# Fitting a nanobody to a YlxR family protein

An arginine near the end of the target's last helix marks this site, its long side chain offering both a positive tip and a greasy stem. The target is a YlxR family protein from Actinomycetota, possibly just one domain of it, and the binder is a nanobody.

Target: MTPRRTCIGCRRVRPQDELVRVARTAQGELVLSRRQPGRGAWLCPGSPVCLAAAERRGGFARALRASVSAEAVATLRERLGA

Starting binder: QVQLVESGGGLVQPGGSLRLSCAASGFTVRTYTMAWFRQAPGKEREGVSWLFAYTTAATYVDSVKDRFTISRHNANNTVYLQMNMLKPEDTAIYYCAAAKEPPNIRNPNSYDYWGQGTQVTVSS

Here is the predicted structure of the unmutated complex.
Amino acid sequence: MTPRRTCIGCRRVRPQDELVRVARTAQGELVLSRRQPGRGAWLCPGSPVCLAAAERRGGFARALRASVSAEAVATLRERLGA
Amino acid sequence: QVQLVESGGGLVQPGGSLRLSCAASGFTVRTYTMAWFRQAPGKEREGVSWLFAYTTAATYVDSVKDRFTISRHNANNTVYLQMNMLKPEDTAIYYCAAAKEPPNIRNPNSYDYWGQGTQVTVSS
Repeated sequence: MTPRRTCIGCRRVRPQDELVRVARTAQGELVLSRRQPGRGAWLCPGSPVCLAAAERRGGFARALRASVSAEAVATLRERLGA
Repeated sequence: QVQLVESGGGLVQPGGSLRLSCAASGFTVRTYTMAWFRQAPGKEREGVSWLFAYTTAATYVDSVKDRFTISRHNANNTVYLQMNMLKPEDTAIYYCAAAKEPPNIRNPNSYDYWGQGTQVTVSS
């Protein structure tokens, strides 16, 4: 049974296999990783709308319980091709 | 030794369908981000579709969205690209690519391994 996670953008609950996990590195970068220890933020893949909503609502900082710079989000956007 | 082998290309009429296969050896397709890129004559290689490591999460370039579907078959270590409603603009050599570490998905330099490509030609 696949755990279910909430997308921090659209707030829909989906199986985690249908979402990408975003983690924060010690340097403050946002990376896609299932293996990075610590808190994760879950996001619908390929959805500029979900990414923008997450940024607008401070969803990354809230989910990761850490500060998140606009530069870190911009880099994540490039990784996701959005 | 890592190898990606594409197959399934061919000549097809507009509106037709093809399914490309990317058979991998030397690594497990589930644990890599798998991608399809394409290169039309005189153009740079462009990303088409991506399937993120350890997930069923996929994304697509806008021009193929709702027409193309990427999938992973773990039992035969193969990634597929189902291409429906093909257009002349889809004519290109299609390449399979794999990245162990999370890539910048549209950047070809982020990928560790590439196949040799399979030709898809869409014409009347």

All structures here are predicted, and every verdict on binding comes from calculations on them, not from experiment. Numbering runs sequentially along each chain, without an antibody scheme.

The binder's CDR2 loop, including residues 52 to 59, meets the target's Asp17 to Val20, Leu32, Arg35 and Pro45. Its CDR3 loop, including residues 101 to 106, meets the target's Leu32 and Arg79 to Gly81. Each mutant is compared with the parent, the best design so far, which stays in place unless beaten.

## 1. Position 103

Problem: The binder's Pro103 only grazes the target's Arg79. True or false: tyrosine in place of Pro103 boosts predicted affinity.

Solution: False; predicted affinity stays about level. Tyrosine merely brushes the target's Glu78 and Arg79. The binder's Asn104 shifts from Arg79 to Glu78 and its Pro102 leaves Leu32, so the larger ring seems to rearrange contacts without adding much.

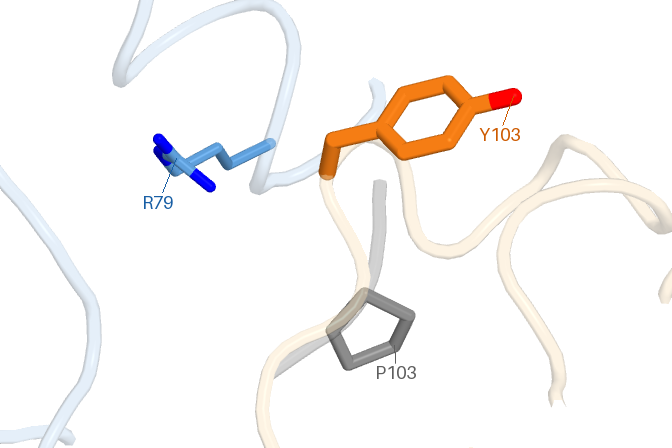
Tyrosine in place of Pro103 near Arg79, with the old side chain gray, the new one orange and target residues blue. The close-ups each come from a single predicted structure, whose polar contacts are dashed; only those that persist from model to model count as bonds in the text.

## 2. Positions 56 and 103

Problem: The binder's Thr56 hydrogen-bonds to the target's Asp17 backbone through both backbone and side chain, while Pro103 grazes Arg79. With asparagine in place of Thr56 and lysine in place of Pro103, is this a poorer binder than the parent?

Solution: No, it is predicted to be roughly equivalent. Asn56 keeps only the backbone bond. Lys103 gains a backbone bond to Arg79 and the binder's Thr55 settles against the target's Arg34, but three CDR3 packing partners slip away. Gains and losses may cancel.

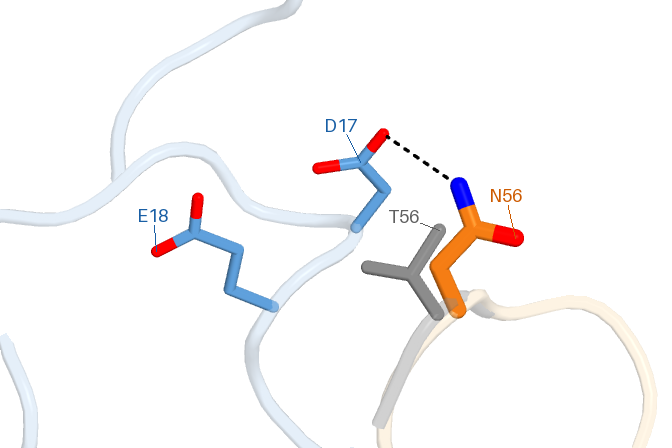
Asparagine in place of Thr56, with the target's Asp17 and Glu18.

## 3. Position 57

Problem: The binder's Ala57 shares a backbone hydrogen bond with the target's Asp17 and nestles against Glu18, Leu19 and Pro45. Would leucine in place of Ala57 make binding worse or better?

Solution: Worse, by prediction, and the binder can no longer be placed reliably. A space that suits a methyl group is probably too tight for leucine.

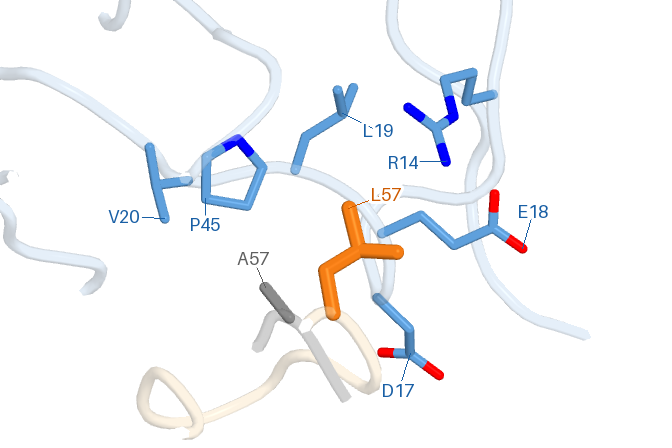
Leucine in place of Ala57, with target residues including Glu18, Leu19 and Pro45.

## 4. Positions 52 and 57

Problem: The binder's Phe52 lies against the target's Val20, Leu32, Pro45 and Leu80, and Ala57 against Glu18, Leu19 and Pro45. Rate isoleucine in place of Phe52, together with lysine in place of Ala57, as positive, negative or null for affinity.

Solution: Strongly negative, most likely, with no dependable model of the complex. Isoleucine may underfill the hydrophobic patch and lysine may crowd its site, but their effects cannot be separated.

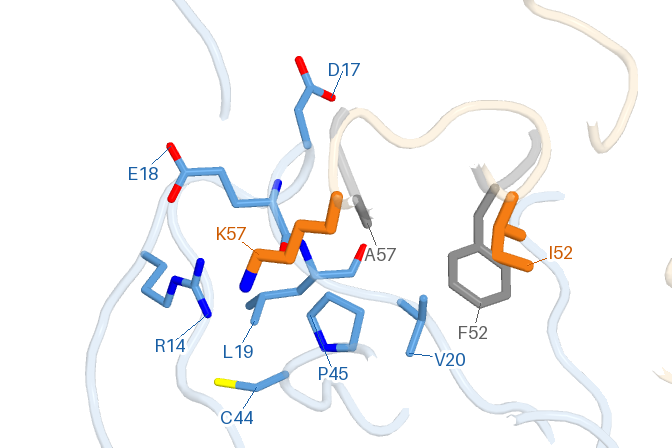
Isoleucine in place of Phe52 and lysine in place of Ala57, laid onto the parent's pose near the target's Leu19, Val20 and Pro45.

## 5. Position 59

Problem: The binder's Thr59 just reaches the target's Gly46. True or false: valine in place of Thr59 boosts predicted affinity.

Solution: True, predicted affinity goes up, and this mutant becomes the parent. Valine rests on the target's Pro45 and Gly46. It has threonine's shape with a methyl for the hydroxyl, which probably suits the nonpolar proline ring.

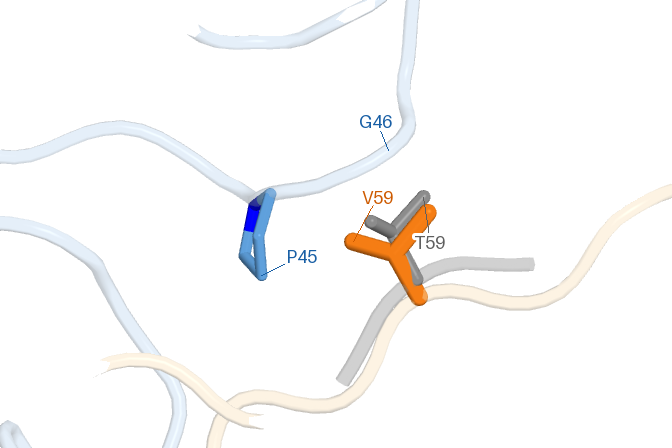
Valine in place of Thr59, with the target's Pro45 and Gly46.

## 6. Positions 55 and 59

Problem: The binder's Thr55 skims the target's Asp17, Leu19 and Arg34, while Val59 covers Pro45 and Gly46. Do glutamate in place of Thr55 and asparagine in place of Val59 make a poorer binder?

Solution: Yes, a far poorer one is predicted, and its position is uncertain. Glutamate may be repelled by the target's Asp17 and Glu18, and asparagine gives up a nonpolar surface. Either or both could be responsible.

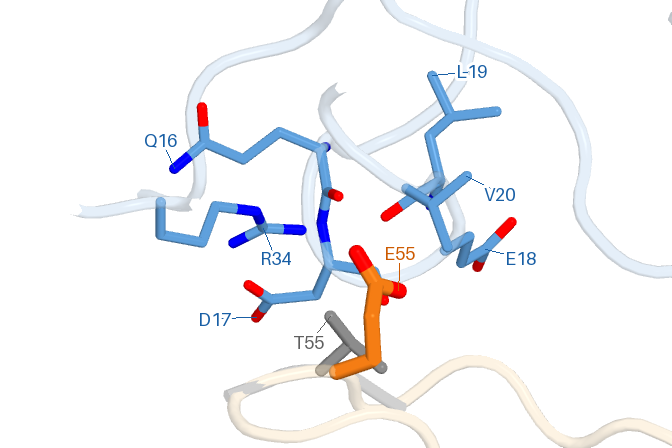
Glutamate in place of Thr55, laid onto the parent's pose near the target's Asp17, Glu18, Leu19 and Arg34.

## 7. Position 106

Problem: The binder's Arg106 leans on the target's Gly81 and hydrogen-bonds to its backbone. Would isoleucine in place of Arg106 make binding worse or better?

Solution: Much worse, in the prediction, which yields no trustworthy arrangement. Isoleucine's side chain cannot donate a hydrogen bond, so an anchor near the target's C-terminus is presumably lost.

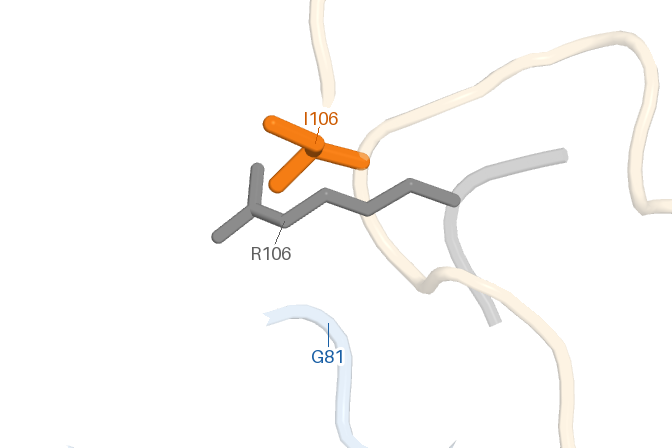
Isoleucine in place of Arg106, with the target's Gly81.

## 8. Positions 56 and 59

Problem: The binder's Thr56 holds the target's Asp17 backbone, and Val59 covers Pro45 and Gly46. How would you rate glycine in place of Thr56 plus threonine in place of Val59?

Solution: Strongly negative for predicted affinity, with no reliable placement. Restoring Thr59 undoes an earlier gain, and leaves Gly56 as the only difference from the starting binder. Glycine may therefore add harm of its own, perhaps by loosening the loop.

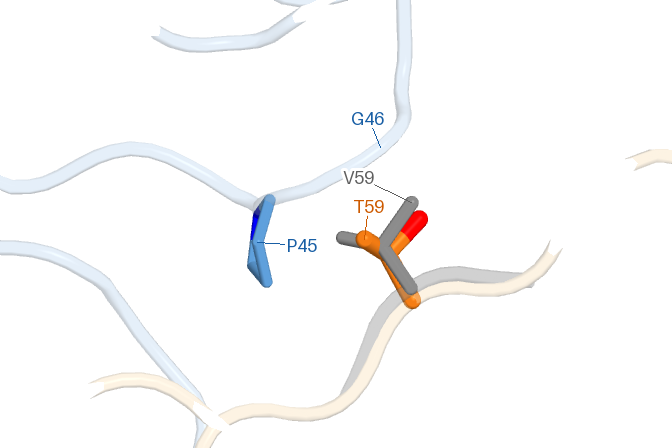
Threonine in place of Val59, laid onto the parent's pose beside the target's Pro45 and Gly46.

## 9. Positions 55 and 106

Problem: The binder's Thr55 skims the target's Asp17, Leu19 and Arg34, and Arg106 bonds to Gly81. True or false: serine in place of Thr55 with alanine in place of Arg106 boosts predicted affinity.

Solution: False; it drops sharply, and the modelled complex is unreliable. Losing arginine could suffice, as mutant 7 suggests, so serine's part is unknown.

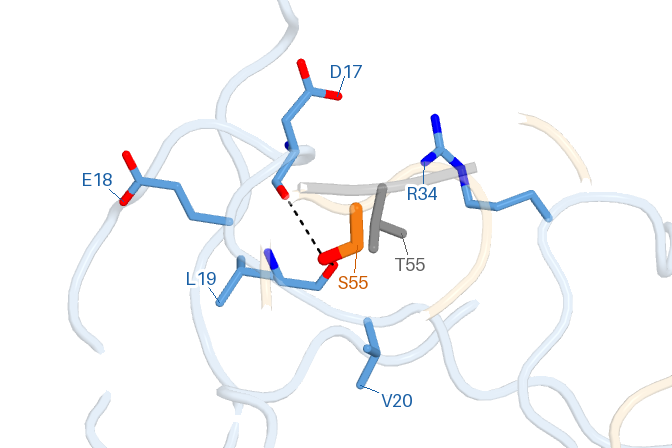
Serine in place of Thr55, with target residues including Asp17, Leu19 and Arg34.

## 10. Positions 54 and 104

Problem: In the parent, the binder's Tyr54 lies against the target's Arg34, and Asn104 against Arg79. Do glutamate in place of Tyr54 and phenylalanine in place of Asn104 make a poorer binder?

Solution: No, a better one is predicted, and both edits carry forward. Glu54 only brushes the target's Asp17 and Arg34, while Phe104 spreads across Thr75, Glu78 and Arg79. A ring lying along the helix is a plausible source of the gain, though this pair cannot establish that.

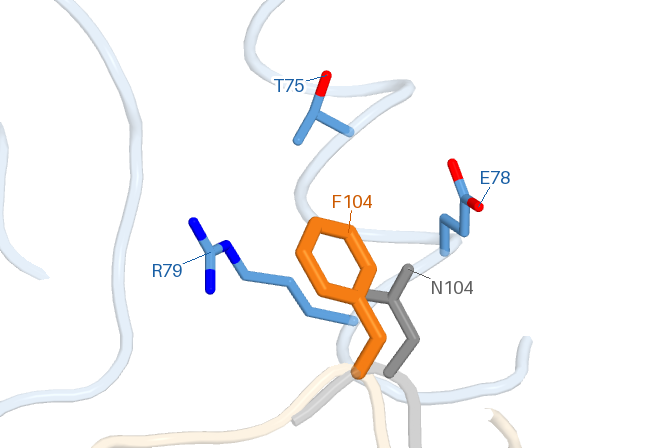
Phenylalanine in place of Asn104, with the target's Thr75, Glu78 and Arg79.

## 11. Position 55

Problem: The binder's Thr55 still sits loosely by the target's Asp17, Leu19 and Arg34. Would valine in place of Thr55 make binding worse or better?

Solution: Far better, by prediction, giving a new parent. Valine fits against the target's Glu18 and Leu19. The binder's Thr56 and Ala57 gain packing on Asp17 and Glu18 respectively, although Ala57 loses its backbone bond. Closer nonpolar contact apparently outweighs that loss.

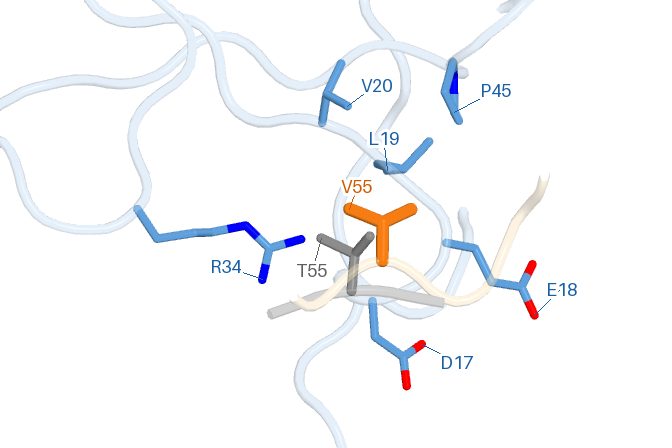
Valine in place of Thr55, with target residues including Glu18 and Leu19.

## 12. Position 52

Problem: The binder's Phe52 covers the target's Val20, Leu32, Pro45 and Leu80. Is asparagine in place of Phe52 positive, negative or null for affinity?

Solution: Strongly negative, most likely; the prediction finds no convincing docking. A small polar amide seems a poor substitute for a ring among four hydrophobic residues.

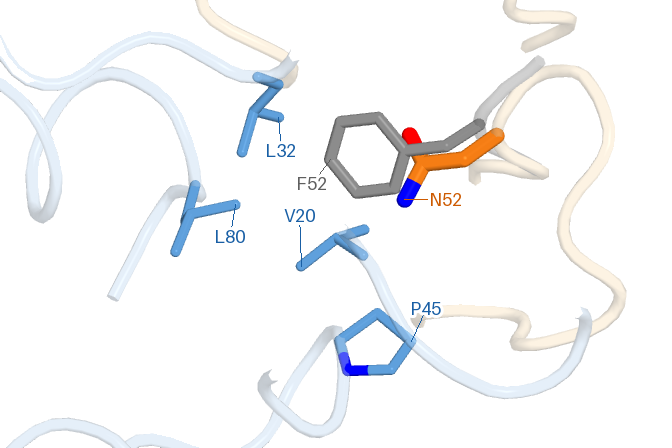
Asparagine in place of Phe52, laid onto the parent's pose among the target's Val20, Leu32, Pro45 and Leu80.

## 13. Position 104

Problem: The binder's Phe104 spans the target's Thr75, Glu78 and Arg79. True or false: lysine in place of Phe104 boosts predicted affinity.

Solution: False; predicted affinity goes down. Lysine forms a salt bridge with Glu78 but leaves Thr75 and Arg79, and the binder's Ile105 trades its backbone bond to Arg79 for packing. One charge pair apparently cannot replace the ring's coverage.

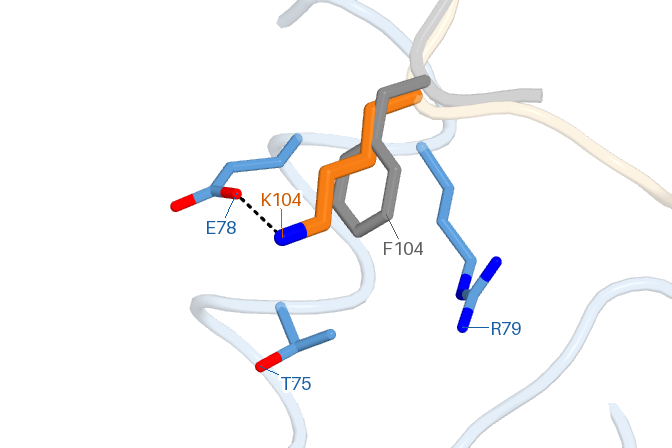
Lysine in place of Phe104, with the target's Thr75, Glu78 and Arg79.

## 14. Position 104

Problem: Take the same ring, on the same three helix residues. Does glutamine in place of Phe104 make a poorer binder?

Solution: Yes, a poorer one is predicted. Glutamine touches only the target's Glu78, again suggesting that coverage matters.

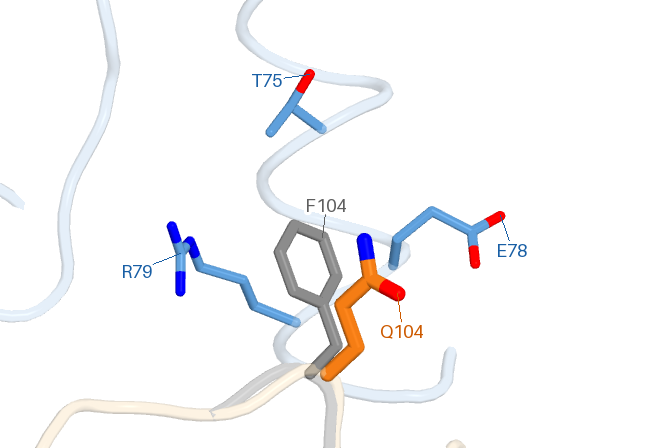
Glutamine in place of Phe104, with the target's Thr75, Glu78 and Arg79.

## 15. Position 102

Problem: In the parent, the binder's Pro102 rests on the target's Leu32, and its backbone hydrogen-bonds to Arg79. Would valine in place of Pro102 make binding worse or better?

Solution: Worse, according to the prediction. Valine keeps both contacts, so they do not explain the drop. Proline's rigidity may help shape the loop.

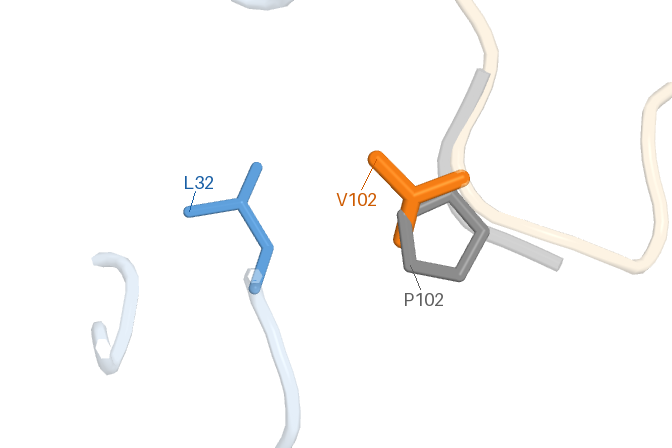
Valine in place of Pro102, with the target's Leu32.

## 16. Position 104

Problem: Return to the binder's Phe104, against the target's Thr75, Glu78 and Arg79. How would you rate leucine in place of Phe104?

Solution: Negative for affinity, most likely. Leucine keeps Glu78 and Arg79 but misses Thr75, so being hydrophobic seems insufficient without the ring's reach.

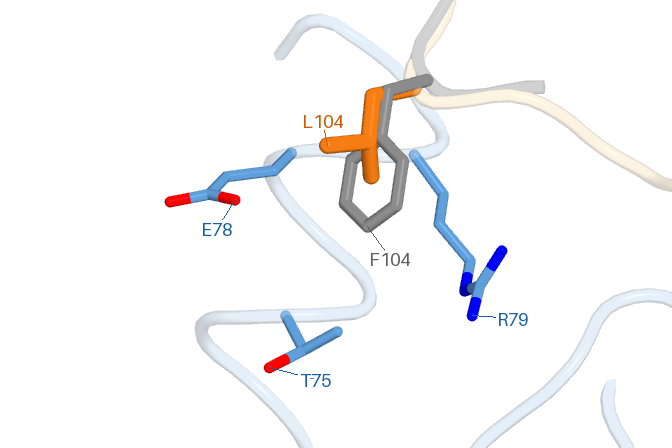
Leucine in place of Phe104, with the target's Thr75, Glu78 and Arg79.

## 17. Positions 55 and 104

Problem: The binder's Val55 fits against the target's Glu18 and Leu19, and Phe104 spans Thr75, Glu78 and Arg79. True or false: threonine in place of Val55 with tryptophan in place of Phe104 boosts predicted affinity.

Solution: False; it falls steeply. Thr55 returns to skimming Asp17, Leu19 and Arg34, and the binder's Ala57 regains its bond to Asp17. Tryptophan touches Glu78 and Arg79 but misses Thr75. Reversing mutant 11 could explain much of the fall, leaving tryptophan's share uncertain.

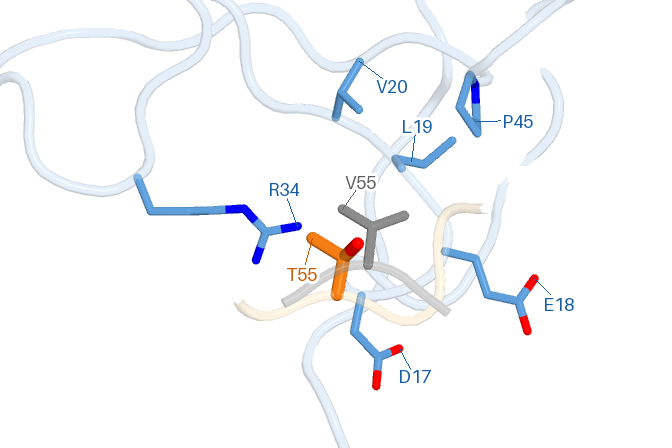
Threonine in place of Val55, with target residues including Asp17, Glu18, Leu19 and Arg34.

## 18. Position 55

Problem: The parent's Val55 sits against the target's Glu18 and Leu19. Does tryptophan in place of Val55 make a poorer binder?

Solution: Yes, a far poorer one is predicted, with no credible placement. The bulky indole probably cannot fit where valine does.

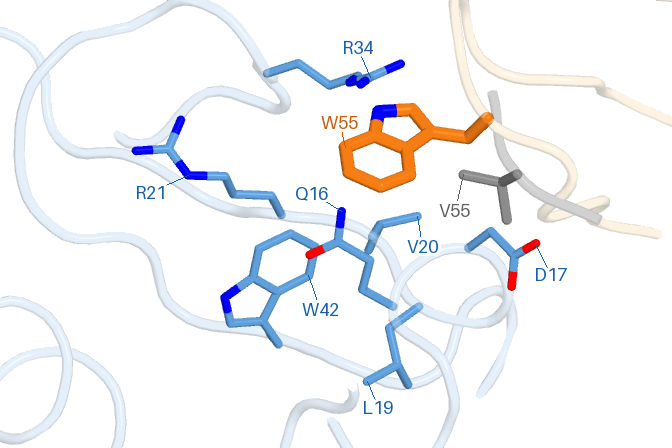
Tryptophan in place of Val55, with target residues including Asp17, Leu19, Val20 and Arg34.

## What the target wants

The best design is mutant 11, carrying Glu54, Val55, Val59 and Phe104. It is predicted to bind far better than the starting binder, and its interface is modelled with confidence.

Final binder: QVQLVESGGGLVQPGGSLRLSCAASGFTVRTYTMAWFRQAPGKEREGVSWLFAEVTAAVYVDSVKDRFTISRHNANNTVYLQMNMLKPEDTAIYYCAAAKEPPFIRNPNSYDYWGQGTQVTVSS

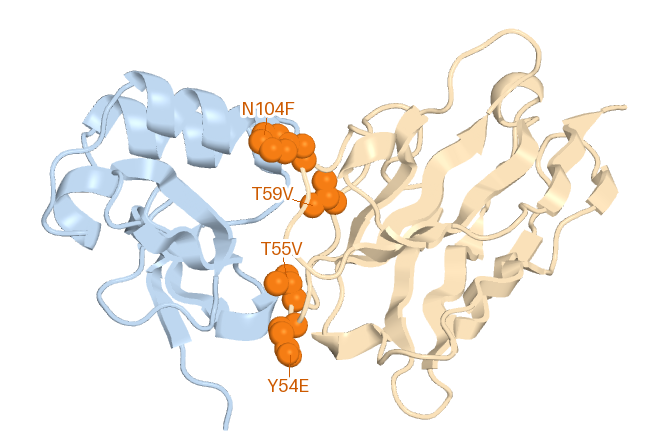
The whole final complex, with the target pale blue, the binder pale orange and side chains that differ from the start as orange spheres.

In CDR2, the predictions favor close nonpolar fit: Phe52 on the target's hydrophobic patch of Val20, Leu32, Pro45 and Leu80, Val55 against Glu18 and Leu19, a small Ala57, and Val59 on Pro45 and Gly46. The binder's Thr56 holds the Asp17 backbone. Its Glu54 lies against the target's Arg34 and its Glu101 pairs with Arg35, though neither is tested alone.

In CDR3, they favor Pro102 on the target's Leu32, Phe104 across Thr75, Glu78 and Arg79, and Arg106 bonding to the Gly81 backbone. The binder's unedited Ile105 adds a backbone bond to Arg79, and position 103 appears tolerant.

The predictions argue against bulk at binder positions 55 and 57, polar side chains at 52, 55 and 59, and probably glycine at 56. They also disfavor giving up Pro102 or Arg106, or trading Phe104 for a side chain that covers less of the helix, even one that makes a salt bridge.